Client: The target is the putative pentatricopeptide repeat-containing protein At1g12700, mitochondrial, from Quercus, possibly just one domain of it.

Target sequence: MTLFLEMEDKRLDCDIVIYNILIDGFCNIGELTTAREIFSGLPTKRLQPNVQTYNIMIEGFCKNGLVDEASELLEKMDSNGCSPNERTYNTIIQGLLQHSETSKATKYLKIMVDKCFSTNATTATMFIDLLLSNQVDENIRELLPKFG

Starting minibinder: SKMLKFLKKFVKKNIDDKDEKKVLNKVIKALEKGKISEKEAIDKVIFVMILGPGFSNEEIKLFEKEVKKVQ

Predicted starting complex, target first:
């Protein structure tokens, strides 16, 4: 925060990459109120959030247990000019699974498959662990016939 | 079992990614311990192949063909 305030005070130009770094930093220390304020203030600085900005906020919400807010933000990305990408879906799925929201995670997995996106190893491991522990979501079975 | 031996050989020979091997070996170990059926193990291997970036639809169909020969 102090270095950031010095940059603004000296009227240095800040681009979206710098704000993404700041937002990520505040999310990682659990200061979501500050991260939200920075995110919401981007339009007043004539900056548009990019996909990385959304992914940082979604991950920050998930790490702090606010998975419903992460889902709401993802659902608004298209109307705000940003299409969720492969990383976006891997991030939200991991957050949902970590907070026992298996049905919502499976919903996003189906969307990933429809978009020809791939899970990363972490996401795949989480789903296999659930399947092996008999916490099977019936929606996962619907994905298997597509290859029969 | 013939199926267990086939799956172990398939993963060792055809899967290069270390993390994908770890996921598939969890499935194989569960089959070996009798925690899941052969059908469940096959379905879970196919699930990993679909979700990962490493396998084409043709390769998945070939895997299914080879599994049927063991069954």
């Amino acid at each position: 925060m102090t270095l950031f305030l010095e940059m603004e005070d000296k009227r240095l130009d800040c681009d979206i990459v710098i704000y993404n770094i700041l937002i990520d930093g505040f999310c990682n220390i659990g200061e979501l109120t500050t991260a939200r304020e920075i995110f919401s203030g981007l339009p007043t600085k004539r900056l548009q959030p990019n996909v990385q900005t959304y992914n940082i906020m979604i991950e920050g919400f998930c790490k702090n247990g606010l998975v419903d807010e992460a889902s709401e933000l993802l659902e608004k990305m298209d109307s705000n000019g940003c299409s969720p990408n492969e990383r976006t879906y891997n991030t939200i799925i991991q957050g949902l699974l970590q907070h026992s929201e298996t049905s919502k995670a499976t919903k996003y997995l189906k969307i990933m498959v429809d978009k020809c996106f791939s899970t990363n190893a972490t996401t795949a491991t989480m789903f296999i662990d659930l399947l092996l522990s008999n916490q099977v979501d019936e929606n996962i079975r619907e994905l298997l016939p597509k290859f029969g | 079992s013939k199926m267990l031996k086939f799956l172990k050989k398939f993963v060792k020979k055809n899967i290069d990614d270390k993390d994908e091997k770890k996921v598939l070996n969890k499935v194989i170990k569960a089959l070996e311990k009798g925690k899941i059926s052969e059908k469940e193990a096959i379905d879970k291997v196919i699930f990993v192949m679909i979700l990962g970036p490493g396998f084409s639809n043709e390769e998945i169909k070939l895997f299914e063909k080879e599994v049927k020969k063991v069954q």

Consultant: All structures here are computer models, and every effect on binding is predicted from them rather than measured.

Client: What does Lys26Met do in the binder's second helix?

Consultant: Predicted affinity falls. Methionine removes a positive charge while keeping a long side chain, but neither version has a reliable placement on the target, so contacts cannot explain the result. The starting design remains the reference, the best so far.

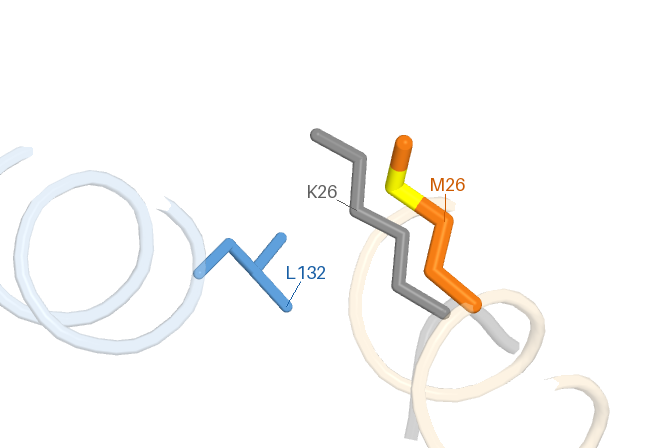
Lys26Met near the target's Leu132, with the old binder laid onto the new pose; the old side chain is gray, the new one orange and target residues blue. Throughout, dashed lines are the polar contacts of just the one model drawn; the text follows the consensus of the predictions, so the two can differ.

Client: How about Asn57Ile + Glu64Asp?

Consultant: The pair is computed to be unfavorable. It makes a loop residue hydrophobic and shortens an acidic side chain in the fourth helix. The binding pose stays uncertain, and the two effects cannot be separated.

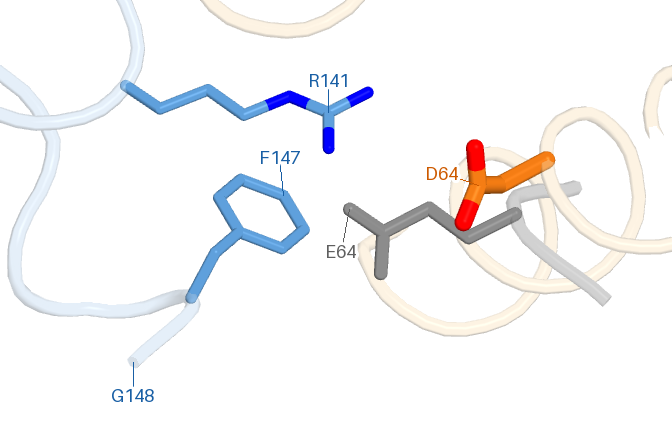
Glu64Asp with the target's Arg141, Phe147 and Gly148.

Client: And Leu51Lys?

Consultant: That is predicted to diminish binding. A charged side chain replaces a hydrophobic one in the third helix, but without a dependable pose I cannot point to a lost contact.

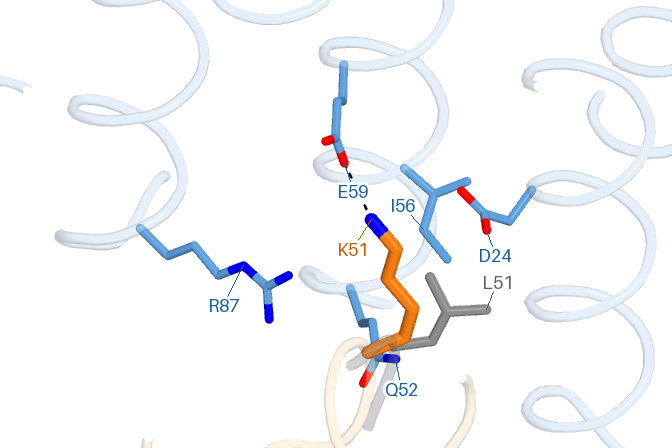
Leu51Lys with the target's Asp24, Gln52, Ile56, Glu59 and Arg87, the old binder laid onto the new pose.

Client: What happens with Asp43Tyr?

Consultant: Predicted affinity is lower than the reference's. This exchanges a small acid in the third helix for a large aromatic ring, and the binder's position remains unresolved.

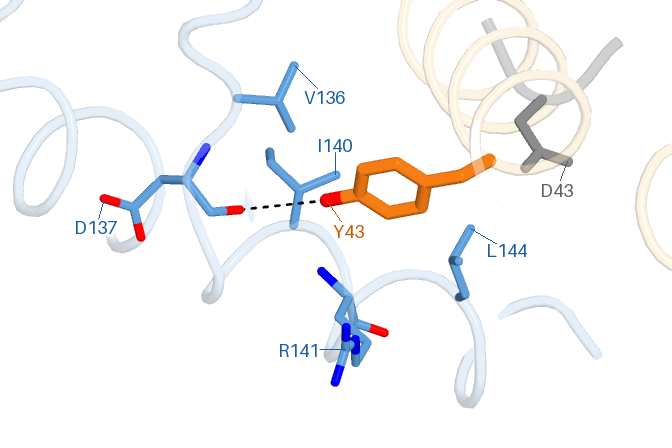
Asp43Tyr with the target's Val136, Asp137, Ile140, Arg141 and Leu144.

Client: How does Lys8Arg compare?

Consultant: It is computed to be unfavorable, although it preserves the positive charge in the first helix. There is no trustworthy interface from which to draw a reason.

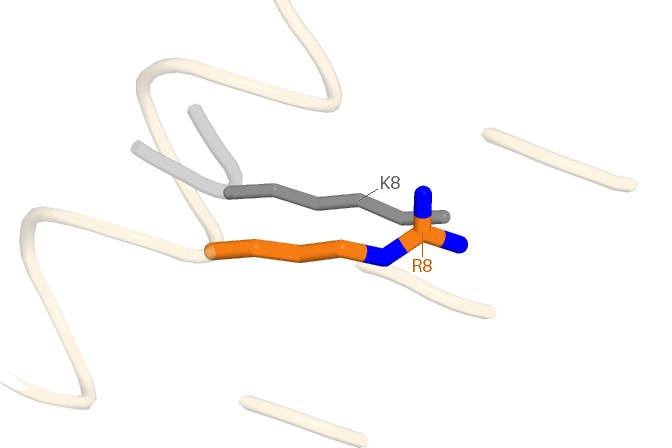
Lys8Arg, with no target residue close enough to be drawn.

Client: What about Glu64Phe?

Consultant: Predicted affinity falls. An aromatic ring in place of the acid leaves the pose unsettled, so the cause is unclear. None of these substitutions is carried forward.

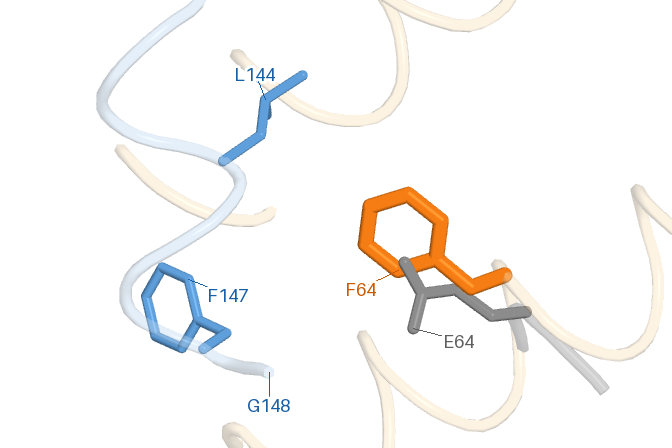
Glu64Phe with the target's Leu144, Phe147 and Gly148.

Client: What does Lys44Met do?

Consultant: It is predicted to boost binding greatly. The binder now has a defined pose, with Met44 in its third helix resting against the target's Ile128, Leu131 and Leu132. Burying lysine's charge among those hydrophobic side chains would be costly, whereas methionine offers similar reach and flexibility without the charge. That probably lets the helix settle here. This design becomes the reference.

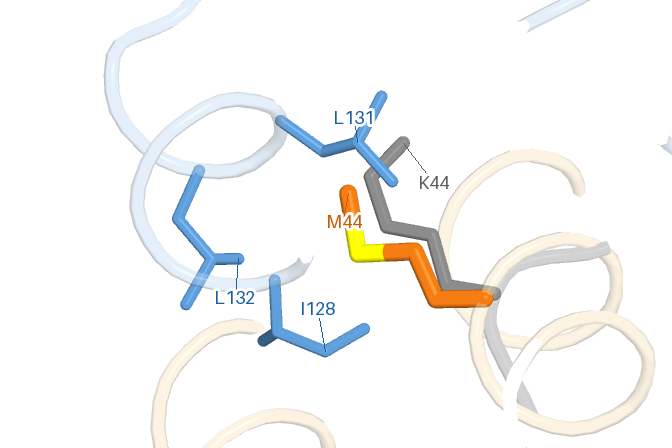
Lys44Met with the target's Ile128, Leu131 and Leu132.

Client: With that in place, what about Gly52Phe?

Consultant: Predicted affinity rises. Gly52, also in the third helix, only grazes the target's Ser118, while Phe52 lies against the target's Ala124. The binder's Leu51 gains contact with that alanine too, though Met44 loses the target's Ile128. Alanine's small side chain plausibly leaves room for a ring to cover hydrophobic surface that glycine cannot. The reference now carries Met44 and Phe52.

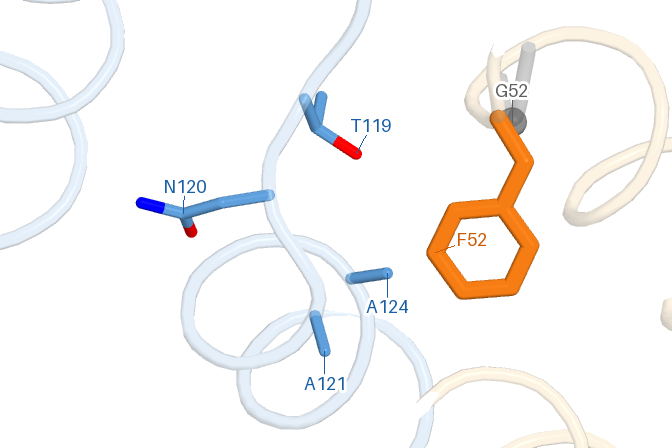
Gly52Phe with the target's Thr119, Asn120, Ala121 and Ala124.

Client: How does Pro53Lys + Phe55Asn fare?

Consultant: Predicted affinity is much higher. Pro53 leans on the target's Ser118, whereas Lys53 has no lasting partner. In the following loop, Phe55 has no consistent contact, and Asn55 only brushes the target's Val113. Meanwhile, the backbone of the binder's Phe52 gains a hydrogen bond to Ser118.

Removing proline may free the end of the helix to make that bond, and asparagine may suit the loop better than an unengaged hydrophobic ring. Neither substitution can be credited alone, and both join the reference.

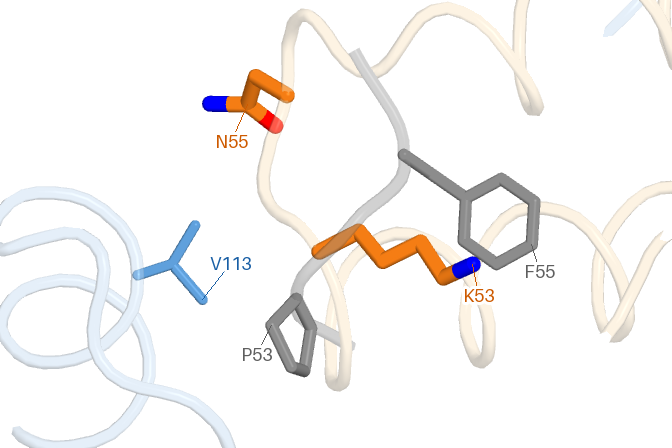
Pro53Lys + Phe55Asn with the target's Val113, the old binder laid onto the new pose.

Client: What is the effect of Leu51Asn?

Consultant: Predicted affinity falls sharply. Leu51 nestles against the target's Leu109, Thr119 and Ala124, and forms a backbone-to-backbone hydrogen bond with Thr119. Asn51 still touches Thr119 and Ala124 and has a hydrogen bond to Thr119, but loses Leu109 and the backbone pairing.

The pose shifts as well. Despite some new contacts, the binder's Asp19, Val27 and Ala30 part from the target's Ala121, Ile128 and Leu132, respectively. I infer that a polar amide is a poor substitute for leucine's hydrophobic fit. Leu51 stays.

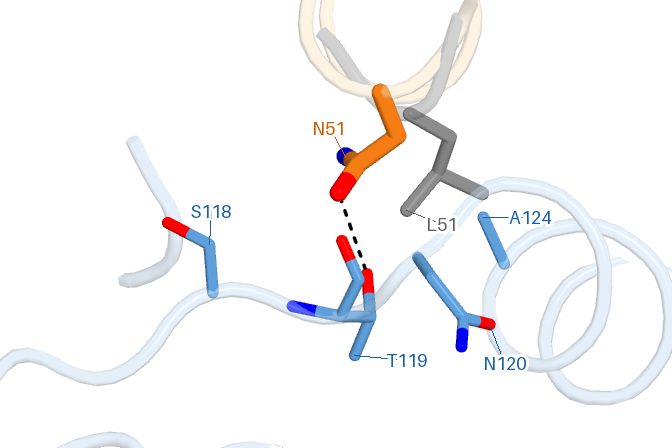
Leu51Asn with the target's Ser118, Thr119, Asn120 and Ala124, the old binder laid onto the new pose.

Client: And Met44Val?

Consultant: It is computed to be strongly unfavorable. Met44 reaches the target's Leu131 and Leu132, while Val44 meets the target's Leu144 instead. The binder's Phe47 also gives up the target's Leu109 and Phe127 while picking up Ile128. Valine is hydrophobic but short and branched near the backbone, so this site seems to need reach as well as a nonpolar side chain. The reference keeps methionine.

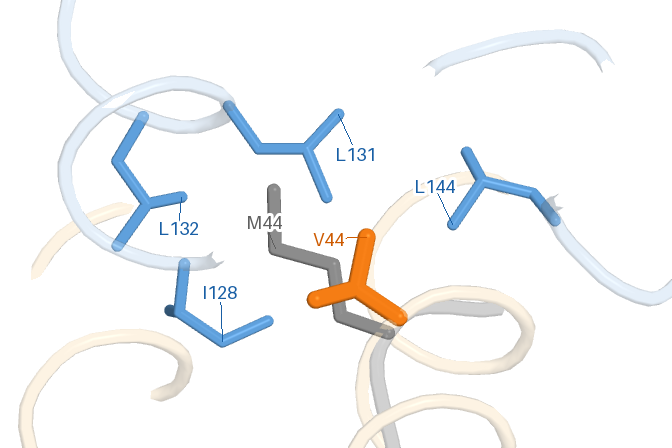
Met44Val with the target's Ile128, Leu131, Leu132 and Leu144.

Client: What does Asp43Trp give?

Consultant: Much lower predicted affinity. Asp43 forms a hydrogen bond to the backbone of the target's Phe147. Trp43 trades that for contact with the target's Leu131, Ile140, Arg141 and Leu144, while the binder's Phe47 moves off the target's Leu143 and Pro145 and onto Ile140. The bulky ring appears to disturb how the target's C-terminal stretch lies against the binder, which the added surface does not repay. Asp43 is retained.

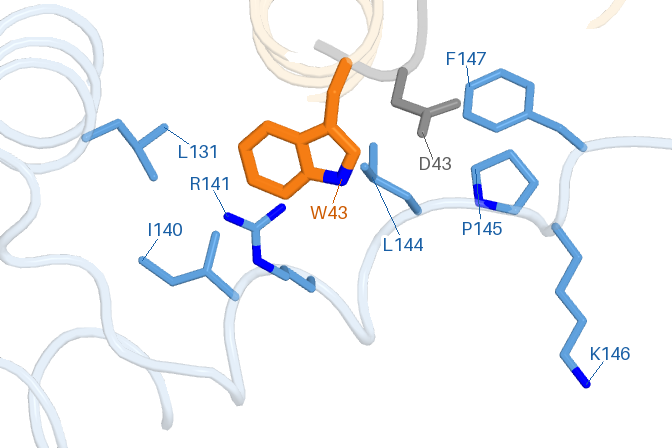
Asp43Trp with the target's Leu131, Ile140, Arg141, Leu144, Pro145, Lys146 and Phe147.

Client: How about Lys39Ser?

Consultant: Predicted affinity is essentially unchanged. Lys39, in the third helix, only skims the target's Phe147, and Ser39 has no persistent contact. Such a marginal interaction apparently contributes little. The reference stays as it is.

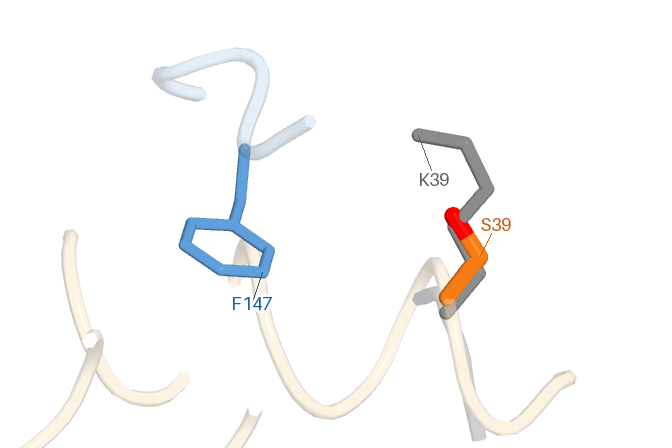
Lys39Ser with the target's Phe147.

Client: What happens with Ala30Asn?

Consultant: It is predicted to diminish binding. Both residues touch the target's Leu132 from the second helix, and elsewhere the binder's Phe47 exchanges the target's Pro145 for Ile128. A larger, polar amide probably suits the leucine surface less well than alanine's methyl group, although the contacts alone do not settle it. Alanine stays.

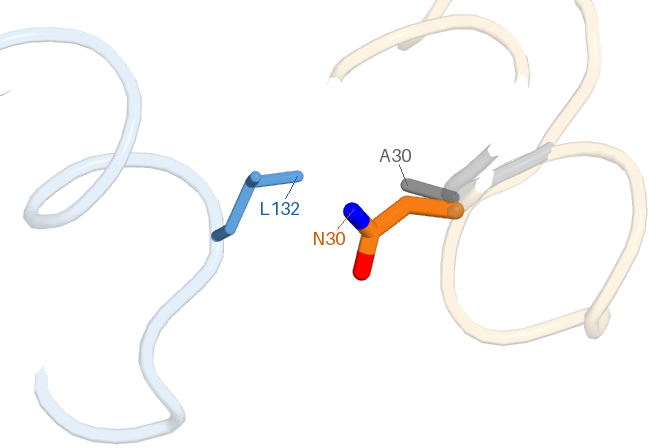
Ala30Asn with the target's Leu132.

Client: And Leu51Met + Phe52Val?

Consultant: Predicted affinity falls steeply. Met51 keeps the target's Leu109 and Thr119, including the backbone pairing, and adds Val113 and further hydrogen bonding to Thr119, but loses Ala124. Val52 makes only glancing contact with the target's Ser118, Thr119 and Ala124, without Phe52's backbone bond to Ser118.

Other losses follow: the binder's Asp43 no longer bonds to the target's Phe147, Phe47 leaves Pro145, and Ile50 leaves Val113. Poorer coverage of Ala124 may contribute, but I cannot assign the loss to either substitution. Neither is kept.

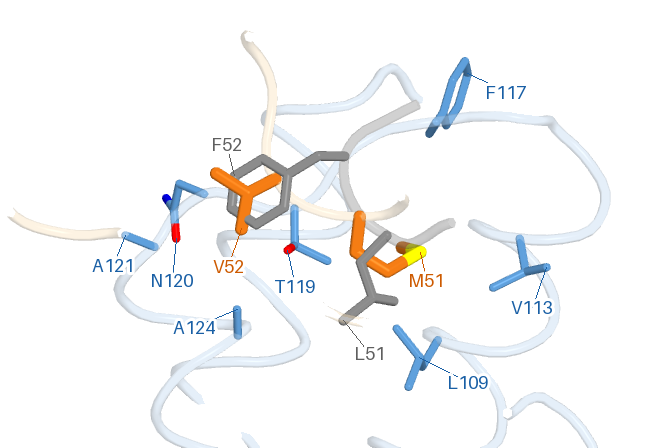
Leu51Met + Phe52Val with the target's Leu109, Val113, Phe117, Thr119, Asn120, Ala121 and Ala124.

Client: What about Glu64Arg?

Consultant: That is computed to be unfavorable. Glu64 lies against the target's Phe147, whereas Arg64 contacts the target's Gly148 and hydrogen-bonds to its backbone. The binder's Ile46 also loses Phe147, and Phe47 loses the target's Pro145. The new bond seems not to make up for looser packing around the target's tail, so Glu64 remains.

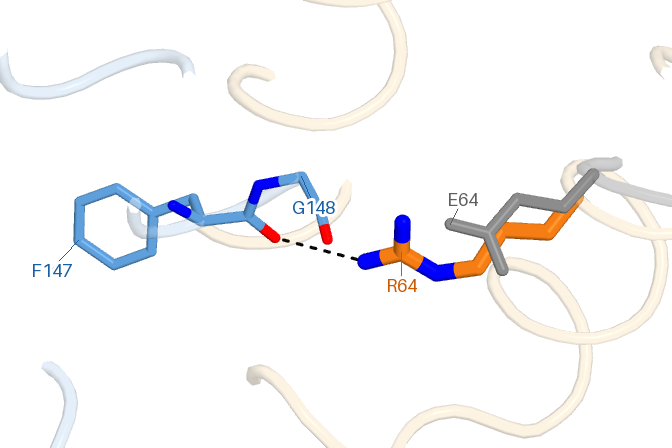
Glu64Arg with the target's Phe147 and Gly148.

Client: How does Phe47Leu compare?

Consultant: Predicted affinity is far lower. From the third helix, Phe47 spans the target's Leu109, Phe127, Leu131, Leu143, Leu144 and Pro145. Leu47 retains only Leu143 and Leu144. The binder's Asp43 gains a salt bridge with the target's Arg141, but its hydrogen bond to Phe147 disappears, as does Phe52's to Ser118. The broad ring likely fills a pocket between the target's helices and tail that leucine is too small to span. Phe47 stays in the reference.

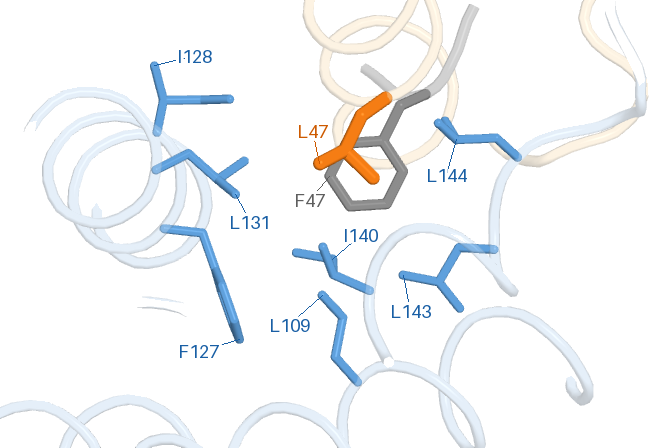
Phe47Leu with the target's Leu109, Phe127, Ile128, Leu131, Ile140, Leu143 and Leu144.

Client: What does Asp43Tyr + Asn55Phe do?

Consultant: The combination is predicted to diminish binding greatly. Tyr43 rests on the target's Arg141 and Leu144 and lacks the hydrogen bond to Phe147, while Phe55 loses asparagine's faint contact with the target's Val113. The binder's Phe47 again shifts from Leu143 and Pro145 to Ile140, and its Lys68 loses Phe147. The resemblance to Asp43Trp suggests trouble with a large ring at 43, though this pair does not isolate it. Neither substitution is adopted.

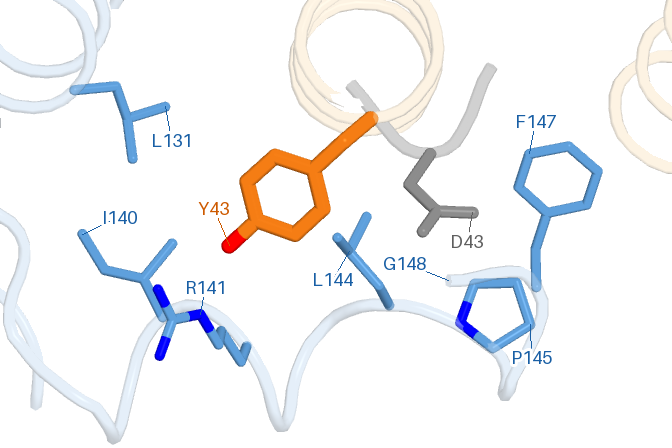
Asp43Tyr with the target's Leu131, Ile140, Arg141, Leu144, Pro145, Phe147 and Gly148.

Client: Which design is best overall?

Consultant: The one carrying Lys44Met + Gly52Phe + Pro53Lys + Phe55Asn. Its predicted affinity is much higher than the starting design's, and its interface is modelled with confidence.

Final sequence: SKMLKFLKKFVKKNIDDKDEKKVLNKVIKALEKGKISEKEAIDMVIFVMILFKGNSNEEIKLFEKEVKKVQ

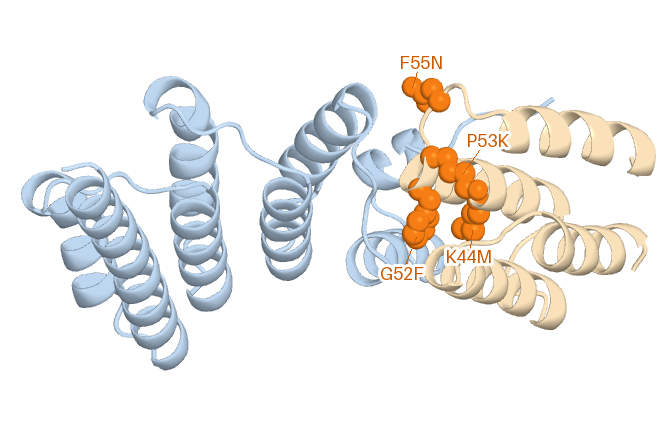
The whole final complex, with the target pale blue, the binder pale orange and side chains that differ from the start as orange spheres.

Client: So what does this target want from a binder?

Consultant: The predictions favor well-fitted hydrophobic side chains along the binder's third helix. That means a long, uncharged methionine at 44 for the target's Leu131 and Leu132, a broad phenylalanine at 47 for the pocket around Leu109, Phe127 and Leu143, and Leu51 and Phe52 over Ala124. The backbone at 51 and 52 hydrogen-bonds to the target's Thr119 and Ser118, with Lys53 and Asn55 favored as a pair just beyond.

At the target's tail, the models favor a small hydrogen-bonding Asp43, with the binder's Ile42, Ile46, Glu64, Val67 and Lys68 gathered around Phe147. On the second helix, Val23 and Val27 cover the target's Ile128, a small nonpolar Ala30 meets Leu132, and Lys26 forms a salt bridge with Asp129. Several of these supporting positions are never varied, so their preferences are less certain.

The predictions argue against charge or a short side chain at 44, a smaller residue at 47, polar residues at 30 and 51, large rings at 43, and arginine at 64. They disfavor gaining a new contact at the expense of the central hydrophobic packing or the hydrogen bonds on either side of it.